Editing a nanobody against a streptococcal LytTR family regulator

The site on this LytTR family transcriptional regulator from Streptococcus posed a problem of mixed chemistry. Its helices and loops set hydrophobic side chains among polar and charged ones, so a binder had to cover nonpolar surface while satisfying the hydrogen-bonding groups beside it. Nothing was measured in the laboratory; structures and outcomes alike were computed.

Target sequence: MKVSLEKVAHGETEVIIRYTEMTDSLRSLINLVAGQAEKILGRNEEGQRFILISEILYFESVDGRVYAYTASDVLQVAQTLKELTKIYPDSFFRCSKSMLLNILRIAHFKSQAYGRIEARLDNGEKIIISRKYAGALRQLLAEGVQDENEMAENF

Starting nanobody (VHH): DVQLVESGGGLVQPGGSLRLSCAASGRSISTYRMGWFRQAPGKAREFVVAISWKGSTYDAVSLEGRFTISRDNAKNTVYLQINSLRPEDTAVYYCASTRFAYLRLLSNQDLYDYWGQGTLVTVSS

Modelled complex:
């Protein structure tokens, strides 16, 4: 896969995918990229506003209510965690019973004892992914990433 | 898997209306997004309209809103209402289904998993 960048003077940021075959791996990449351009309605004490999916670090379910966490704000959303995984496929990873983690907001991964993974988010927050969920994360990353042996060594 | 069978095609006069049906079997379409495409003789297959599982729709702007998609999940069926028919609407019409999430990308036929065999609509000139 070739990756190229072009700085333009005007317009919205674009992602252009040129392909010969629509593979499952390509569909997952398209889902991830298209999801980052989406917005979701959230509510806080000041009212309602739209939140870019790319700004959300994670969703967390607390006492039956779901909250979107950004670097600067926490907003309640109407959707369940299950609904969010259907609406934004391949954009979020279920890292626990109560949390969906934005894959593109993870700064790096660190292997932990007993098959766990430590994910560090862009805001510096650390999330421990238990063995139960860590296998699914490894599989998701392998499906979406070009073959680099050093990628596997970073776990 | 989903099997799709279109029906309702035929010969119609210009200015007329036609309703196409797409009967699905094998699996419920309630969690699928559905689309209609058409292929005129000697031309590439082109997007007409799509519908999400929630009922939101996305249509080709060039068709000026003359094409309306609807779904009846209880009957496992999708419909295409074609109004103000023109001779250039003469084509084979295909129904298709997908699990792909983003409705605005569903003008791309490569995102659809299952296709019907098509039904011919002929508008007399």
């Amino acid at each position: 896969m070739k990756v190229s960048l072009e700085k333009v003077a005007h317009g919205e940021t674009e992602v252009i995918i040129r392909y010969t075959e629509m593979t499952d791996s390509l569909r997952s990449l398209i889902n991830l990229v298209a999801g980052q351009a989406e917005k979701i309605l959230g509510r806080n004490e000041e009212g309602q506003r739209f939140i870019l999916i790319s700004e959300i670090l994670y969703f967390e379910s607390v006492d039956g209510r779901v909250y979107a966490y950004t670097a600067s704000d926490v907003l309640q959303v109407a959707q369940t965690l299950k609904e969010l995984t259907k609406i934004y496929p391949d954009s979020f990873f279920r890292c626990s019973k109560s949390m969906l983690l934005n894959i593109l907001r993870i700064a790096h991964f660190k292997s932990q004892a007993y098959g766990r993974i430590e994910a560090r988010l862009d805001n510096g927050e650390k999330i421990i992914i238990s063995r139960k969920y860590a296998g699914a994360l490894r599989q998701l990353l392998a499906e979406g990433v070009q073959d680099e042996n050093e990628m596997a060594e970073n776990f | 898997d989903v099997q799709l069978v279109e029906s309702g095609g035929g010969l119609v006069q210009p200015g007329g209306s036609l309703r196409l049906s797409c009967a699905a079997s094998g699996r419920s379409i309630s969690t699928y997004r559905m689309g209609w495409f058409r292929q005129a003789p000697g031309k590439a297959r082109e997007f007409v309209v799509a519908i999400s599982w929630k009922g939101s729709t996305y249509d080709a702007v060039s068709l000026e809103g003359r094409f309306t998609i609807s779904r009846d999940n209880a009957k496992n069926t999708v419909y295409l209402q074609i109004n103000s028919l023109r001779p250039e609407d003469t084509a084979v019409y295909y129904c298709a289904s997908t699990r792909f999430a983003y409705l605005r990308l569903l003008s791309n036929q490569d995102l659809y998993d299952y296709w019907g065999q098509g039904t011919l609509v002929t508008v007399s000139s």

Numbering ran sequentially along each chain and followed no antibody scheme. The starting design engaged the target through its CDR3 loop, which reached helical residues R27, I30, N31, A34 and G35 and loop residues Y19, M22, E38 and P89. Each variant was made from, and compared with, the best design so far, called the incumbent. Edited positions always belonged to the binder.

D110->G, in CDR3, was predicted to disfavor binding strongly. The aspartate had hydrogen-bonded to target Y19 and rested against Y19 and M22, while its backbone bonded to R27. The variant had no reliable pose. Glycine removed the carboxylate and probably loosened the loop as well.

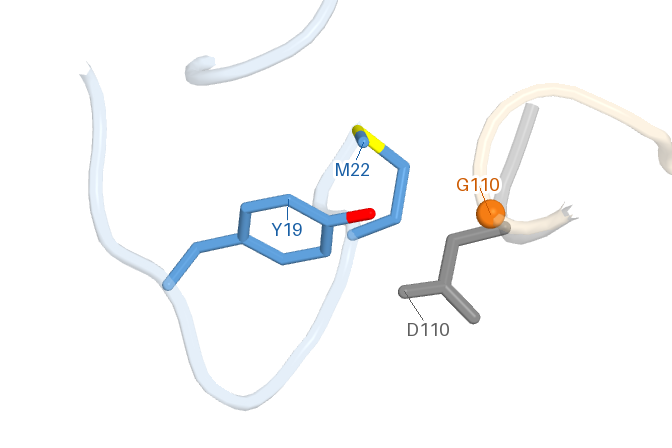
D110->G near target Y19 and M22, with the old side chain gray, the new one orange and target residues blue, as in all close-ups. Throughout, dashed lines are the polar contacts of just the one model drawn; the discussion ignores those that don't recur across predictions.

The paired edits D110->E and L111->F sharply compromised predicted affinity. Glutamate kept the charge that had faced target Y19 but lengthened its reach, and phenylalanine enlarged the side chain that had lain against M22. No dependable placement emerged, and the two effects could not be separated.

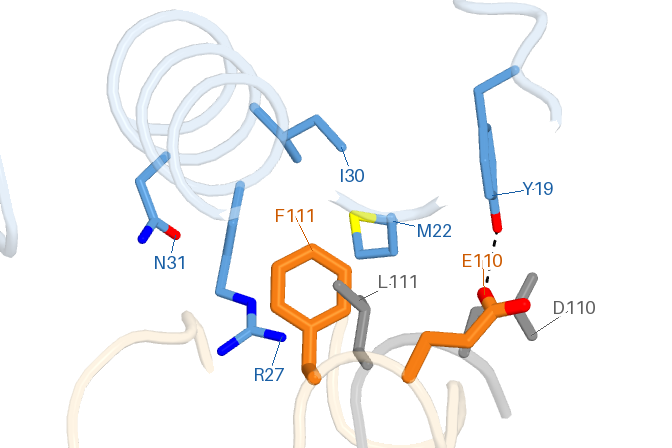
D110->E and L111->F with target Y19, M22, R27, I30 and N31.

The variant combining L105->R and L111->F behaved as a much poorer binder in the prediction. Binder L105 had only grazed target I30 and A34, and arginine brought a charge toward that nonpolar patch. The pose became uncertain, but the ring replacing the leucine at M22 could equally have been responsible.

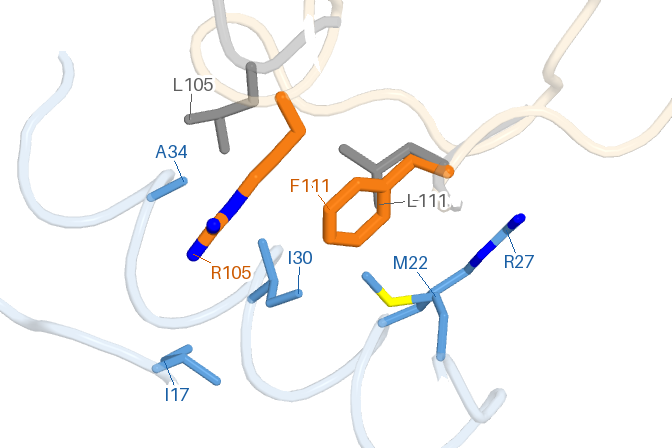
L105->R and L111->F, laid onto the incumbent's pose, with target I17, M22, R27, I30 and A34.

D113->Y, near the end of CDR3, was computed to disfavor binding. The aspartate had formed a salt bridge with target R27, whereas the tyrosine variant could not be placed with confidence. A large ring may have been difficult to accommodate beside the arginine.

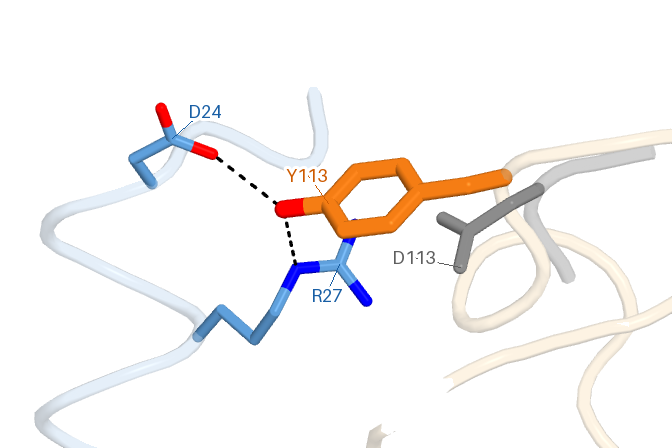
D113->Y with target D24 and R27.

The D113->S edit left predicted affinity about unchanged. Serine gave up the salt bridge and only brushed target R27. Elsewhere, binder R33 gained a hydrogen bond to the backbone of target K86, the backbone of binder A101 bonded to N31, and binder Y102 lost contact with P89. The salt bridge therefore seemed dispensable, or its loss was offset. The starting design remained the incumbent.

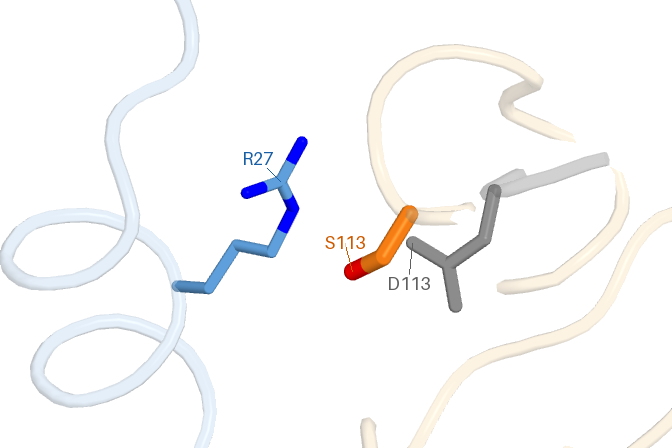
D113->S with target R27.

Variant D110->P was modelled as a severely compromised binder. Proline could not reproduce the aspartate's hydrogen bond to target Y19, and its ring restricted a stretch of backbone that had bonded to R27. Either change might explain why no convincing pose was found.

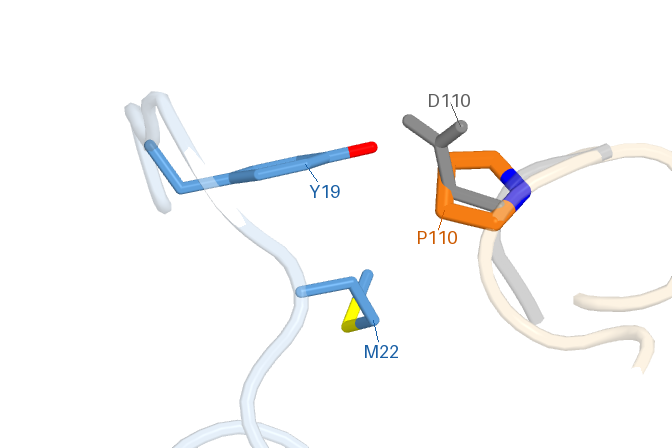
D110->P, laid onto the incumbent's pose, with target Y19 and M22.

L105->V was expected to weigh heavily against binding. The leucine's faint contact with target I30 and A34 did not explain so large an effect, or the uncertain pose. One possibility was that leucine supported the shape of CDR3 in a way that the shorter, beta-branched valine could not.

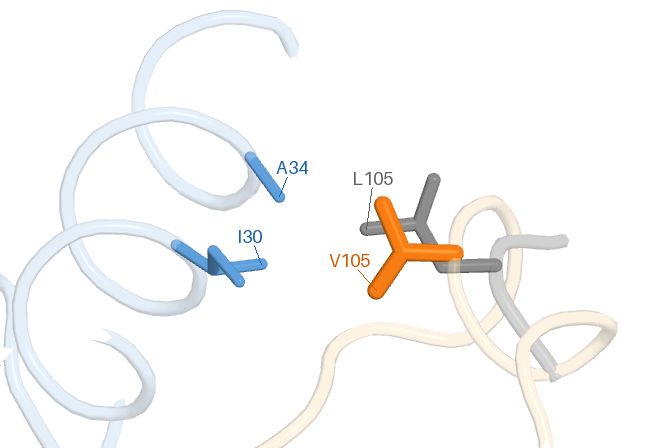
L105->V with target I30 and A34.

The L111->R edit greatly reduced predicted affinity and left the binding arrangement unresolved. Leucine had made a hydrophobic contact with target M22. Arginine probably suited that surface poorly, and it also brought a positive charge near target R27.

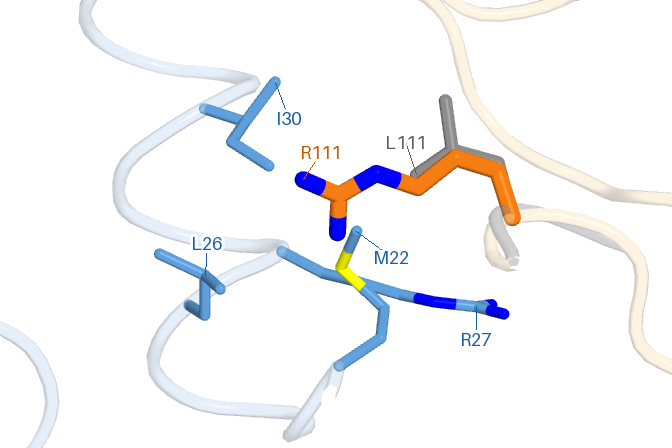
L111->R, laid onto the incumbent's pose, with target M22, L26, R27 and I30.

Variant Y102->M behaved as a far weaker binder in the computation. This CDR3 tyrosine had spread across target N31, A34, G35, E38 and P89, and methionine yielded no trustworthy pose. A flat, rigid ring plausibly covered the small alanine and glycine better than a flexible chain could.

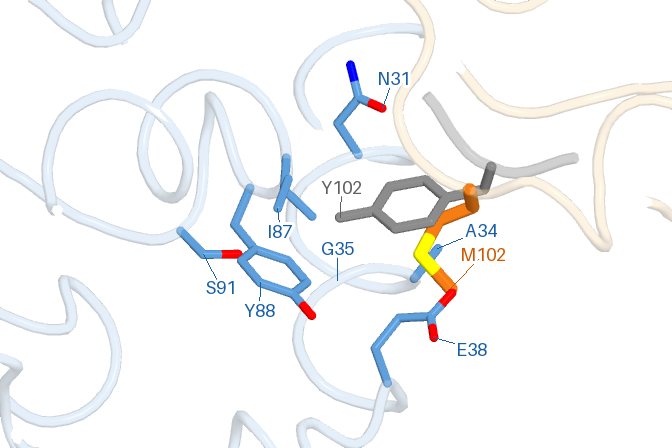
Y102->M with target N31, A34, G35, E38, I87, Y88 and S91.

D110->Y together with L111->I was predicted to disfavor binding markedly. A bulky ring replaced the carboxylate at target Y19, and the side chain at M22 kept its size but changed its branching. The complex could not be modelled reliably, and neither edit could be blamed individually.

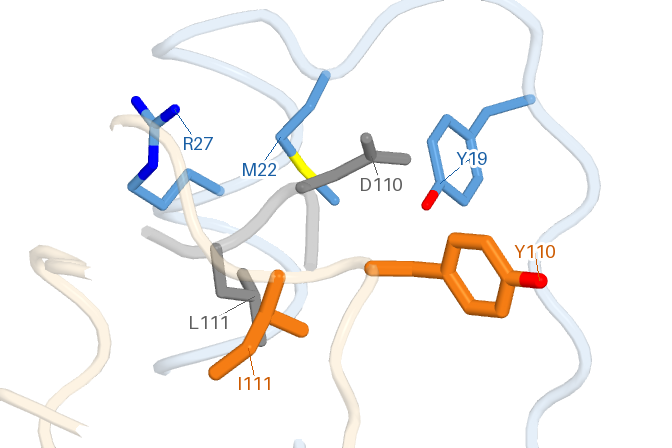
D110->Y and L111->I with target Y19, M22 and R27.

The N108->Y edit, also in CDR3, lowered computed affinity. Asparagine had joined binder D110 in hydrogen-bonding to target Y19, and the variant's position on the target was uncertain. Tyrosine's hydroxyl, much farther from the backbone, was probably unable to stand in for the compact amide.

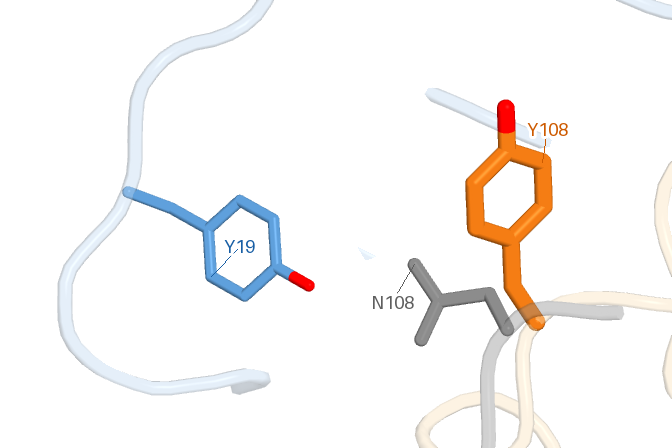
N108->Y with target Y19.

Variant L111->A was predicted to be a much worse binder and did not settle into a credible pose. Alanine added neither charge nor bulk, which suggested that losing the leucine's hydrophobic contact with target M22 was costly in itself.

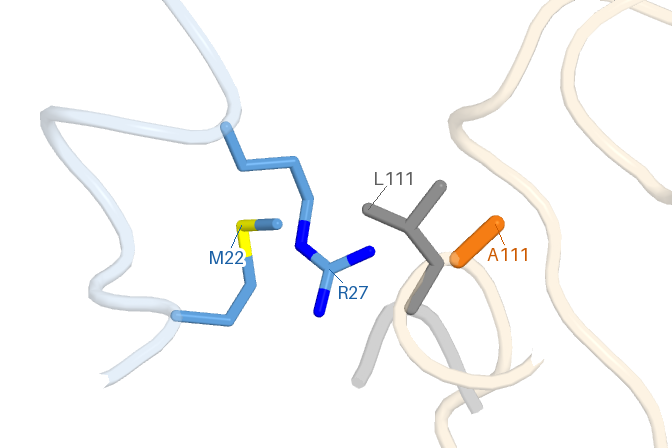
L111->A with target M22 and R27.

N108->D strongly disfavored binding in the model and gave no reliable placement. Aspartate resembled the asparagine at target Y19 in shape, but lacked its hydrogen-bond donor and added a negative charge near binder D110. With the tyrosine result, this suggested a need for a small, neutral polar group.

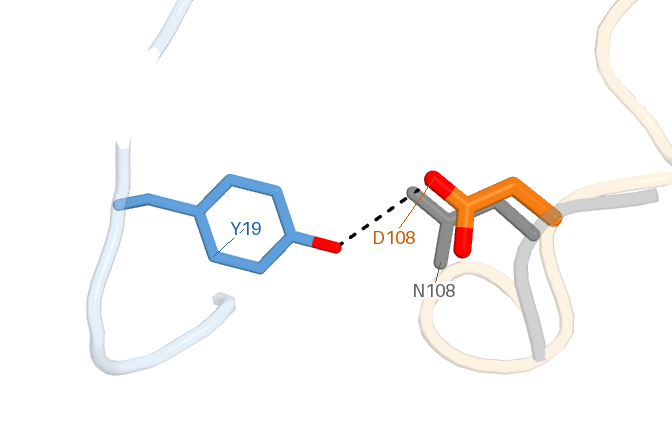
N108->D with target Y19.

The paired edits Y102->V and D113->V severely compromised expected affinity. They removed both the ring lying over target A34 and G35 and the salt bridge to R27, and the pose was indeterminate. The earlier methionine and serine variants cast suspicion on position 102, although this pair alone could not settle the matter.

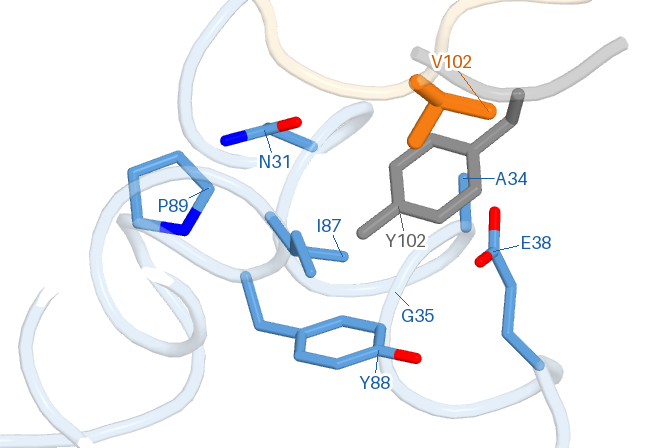
Y102->V with target N31, A34, G35, E38, I87, Y88 and P89.

Variant D113->V behaved as an improved binder in the prediction and became the incumbent. Valine lay against target R27 in place of the salt bridge. As with serine, the backbone of binder A101 gained a hydrogen bond to N31 and binder Y102 lost contact with P89. A compact hydrophobic group apparently suited the arginine, whose long side chain offers a nonpolar stem, better than serine or the bulky tyrosine did. The result also pointed to Y102->V as the damaging edit in the preceding pair.

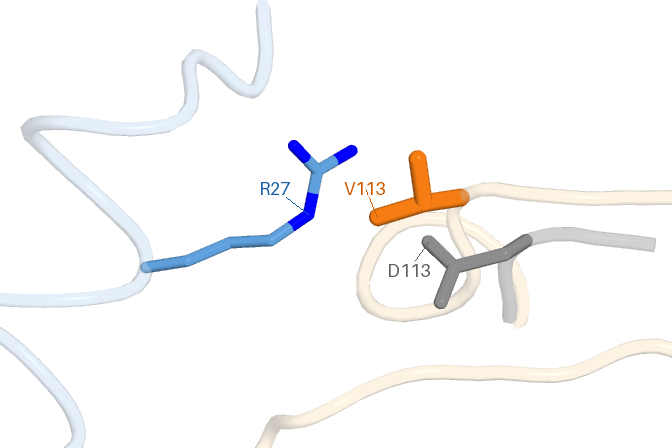
D113->V with target R27.

A101->P with Y102->G, made on the incumbent carrying V113, was computed to disfavor binding. The alanine had touched target P89 and bonded through its backbone to N31, and proline has no backbone NH to donate. Glycine removed the ring covering N31, A34, G35 and E38. No secure pose remained, and either edit could have contributed.

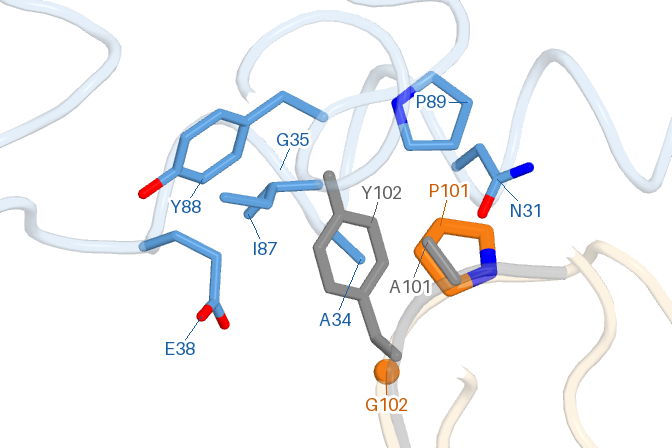
A101->P and Y102->G, laid onto the incumbent's pose, with target N31, A34, G35, E38, I87, Y88 and P89.

The F100->V edit in CDR3 boosted predicted affinity and was carried forward alongside V113. Phenylalanine had contacted target I30 and N31, whereas valine leaned on R27. Binder W53, in CDR2, gained contacts with target E83 and I87, and binder R99 gained a hydrogen bond to S28. The smaller side chain may have let the nanobody seat itself more closely.

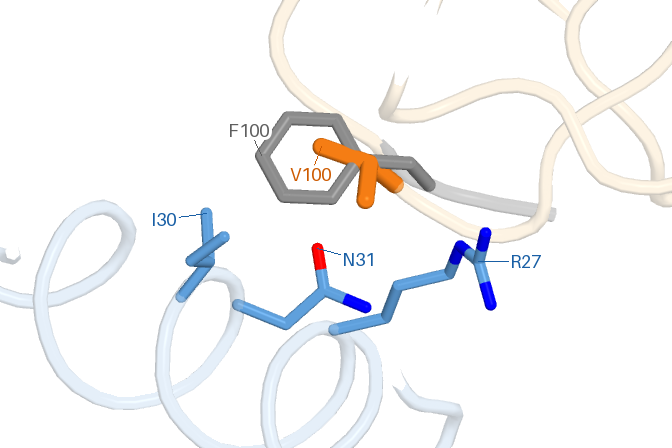
F100->V with target R27, I30 and N31.

The variant combining W53->L and R99->S was modelled as an improved binder, and both edits were retained. Tryptophan had touched target E83, K86 and I87, while leucine touched only K86. In CDR3, serine kept the backbone hydrogen bond to N31 but surrendered the arginine's contact with R27 and its hydrogen bonds to S28 and the D24 backbone. Binder R33 gained a hydrogen bond to the backbone of target I87. These mostly lost contacts did not readily explain the gain. Relief of crowding, or of repulsion near R27, was possible, but neither edit was tested alone.

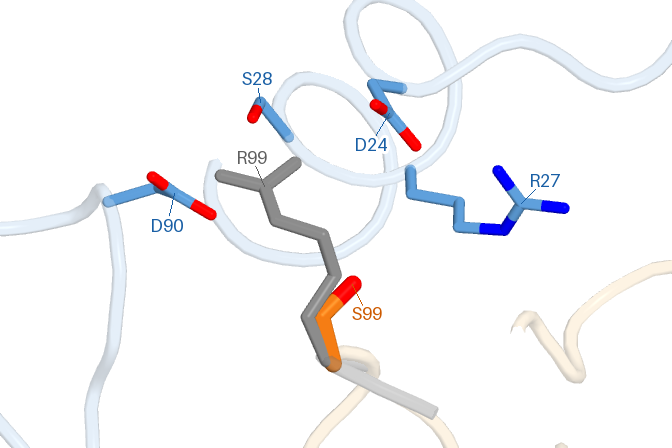
R99->S with target D24, R27, S28 and D90.

The best design overall thus carried W53->L, R99->S, F100->V and D113->V. It was predicted to bind far better than the starting nanobody, although confidence in its interface was only moderate.

Final nanobody: DVQLVESGGGLVQPGGSLRLSCAASGRSISTYRMGWFRQAPGKAREFVVAISLKGSTYDAVSLEGRFTISRDNAKNTVYLQINSLRPEDTAVYYCASTSVAYLRLLSNQDLYVYWGQGTLVTVSS

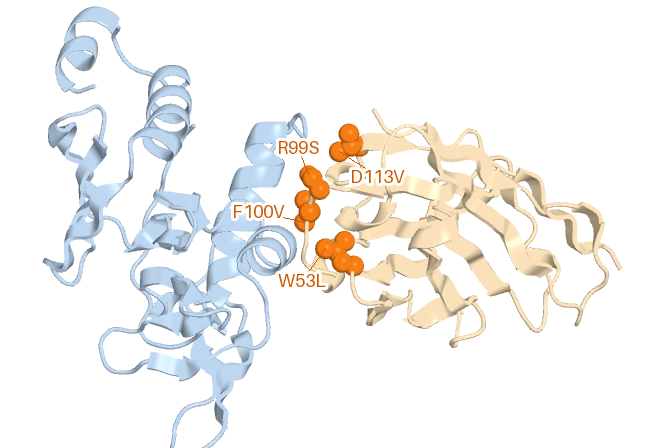
The whole final complex, with the target pale blue, the binder pale orange and the side chains that differ from the start as orange spheres.

Taken together, the predictions favored keeping the middle of CDR3 intact: aromatic Y102 over target N31, A34, G35, E38 and Y88; neutral N108 and short, acidic D110 hydrogen-bonded to target Y19; and L111 against target M22. They also favored retaining L105, despite its marginal contact. Backbone hydrogen bonds completed this core, from binder S99 and A101 to target N31 and from binder D110 and L111 to target R27. In CDR1, R33 bonded to the backbone of target K86 and I87 and T31 touched K86, though neither was varied.

Around that core, the predictions favored smaller, uncharged side chains: valines at binder positions 100 and 113 against target R27 and, as a pair, leucine at 53 and serine at 99. They argued against tyrosine at 108 or 113, a negative charge at 108, glycine or proline at 110, alanine or arginine at 111, shortening L105, and giving up the ring at 102.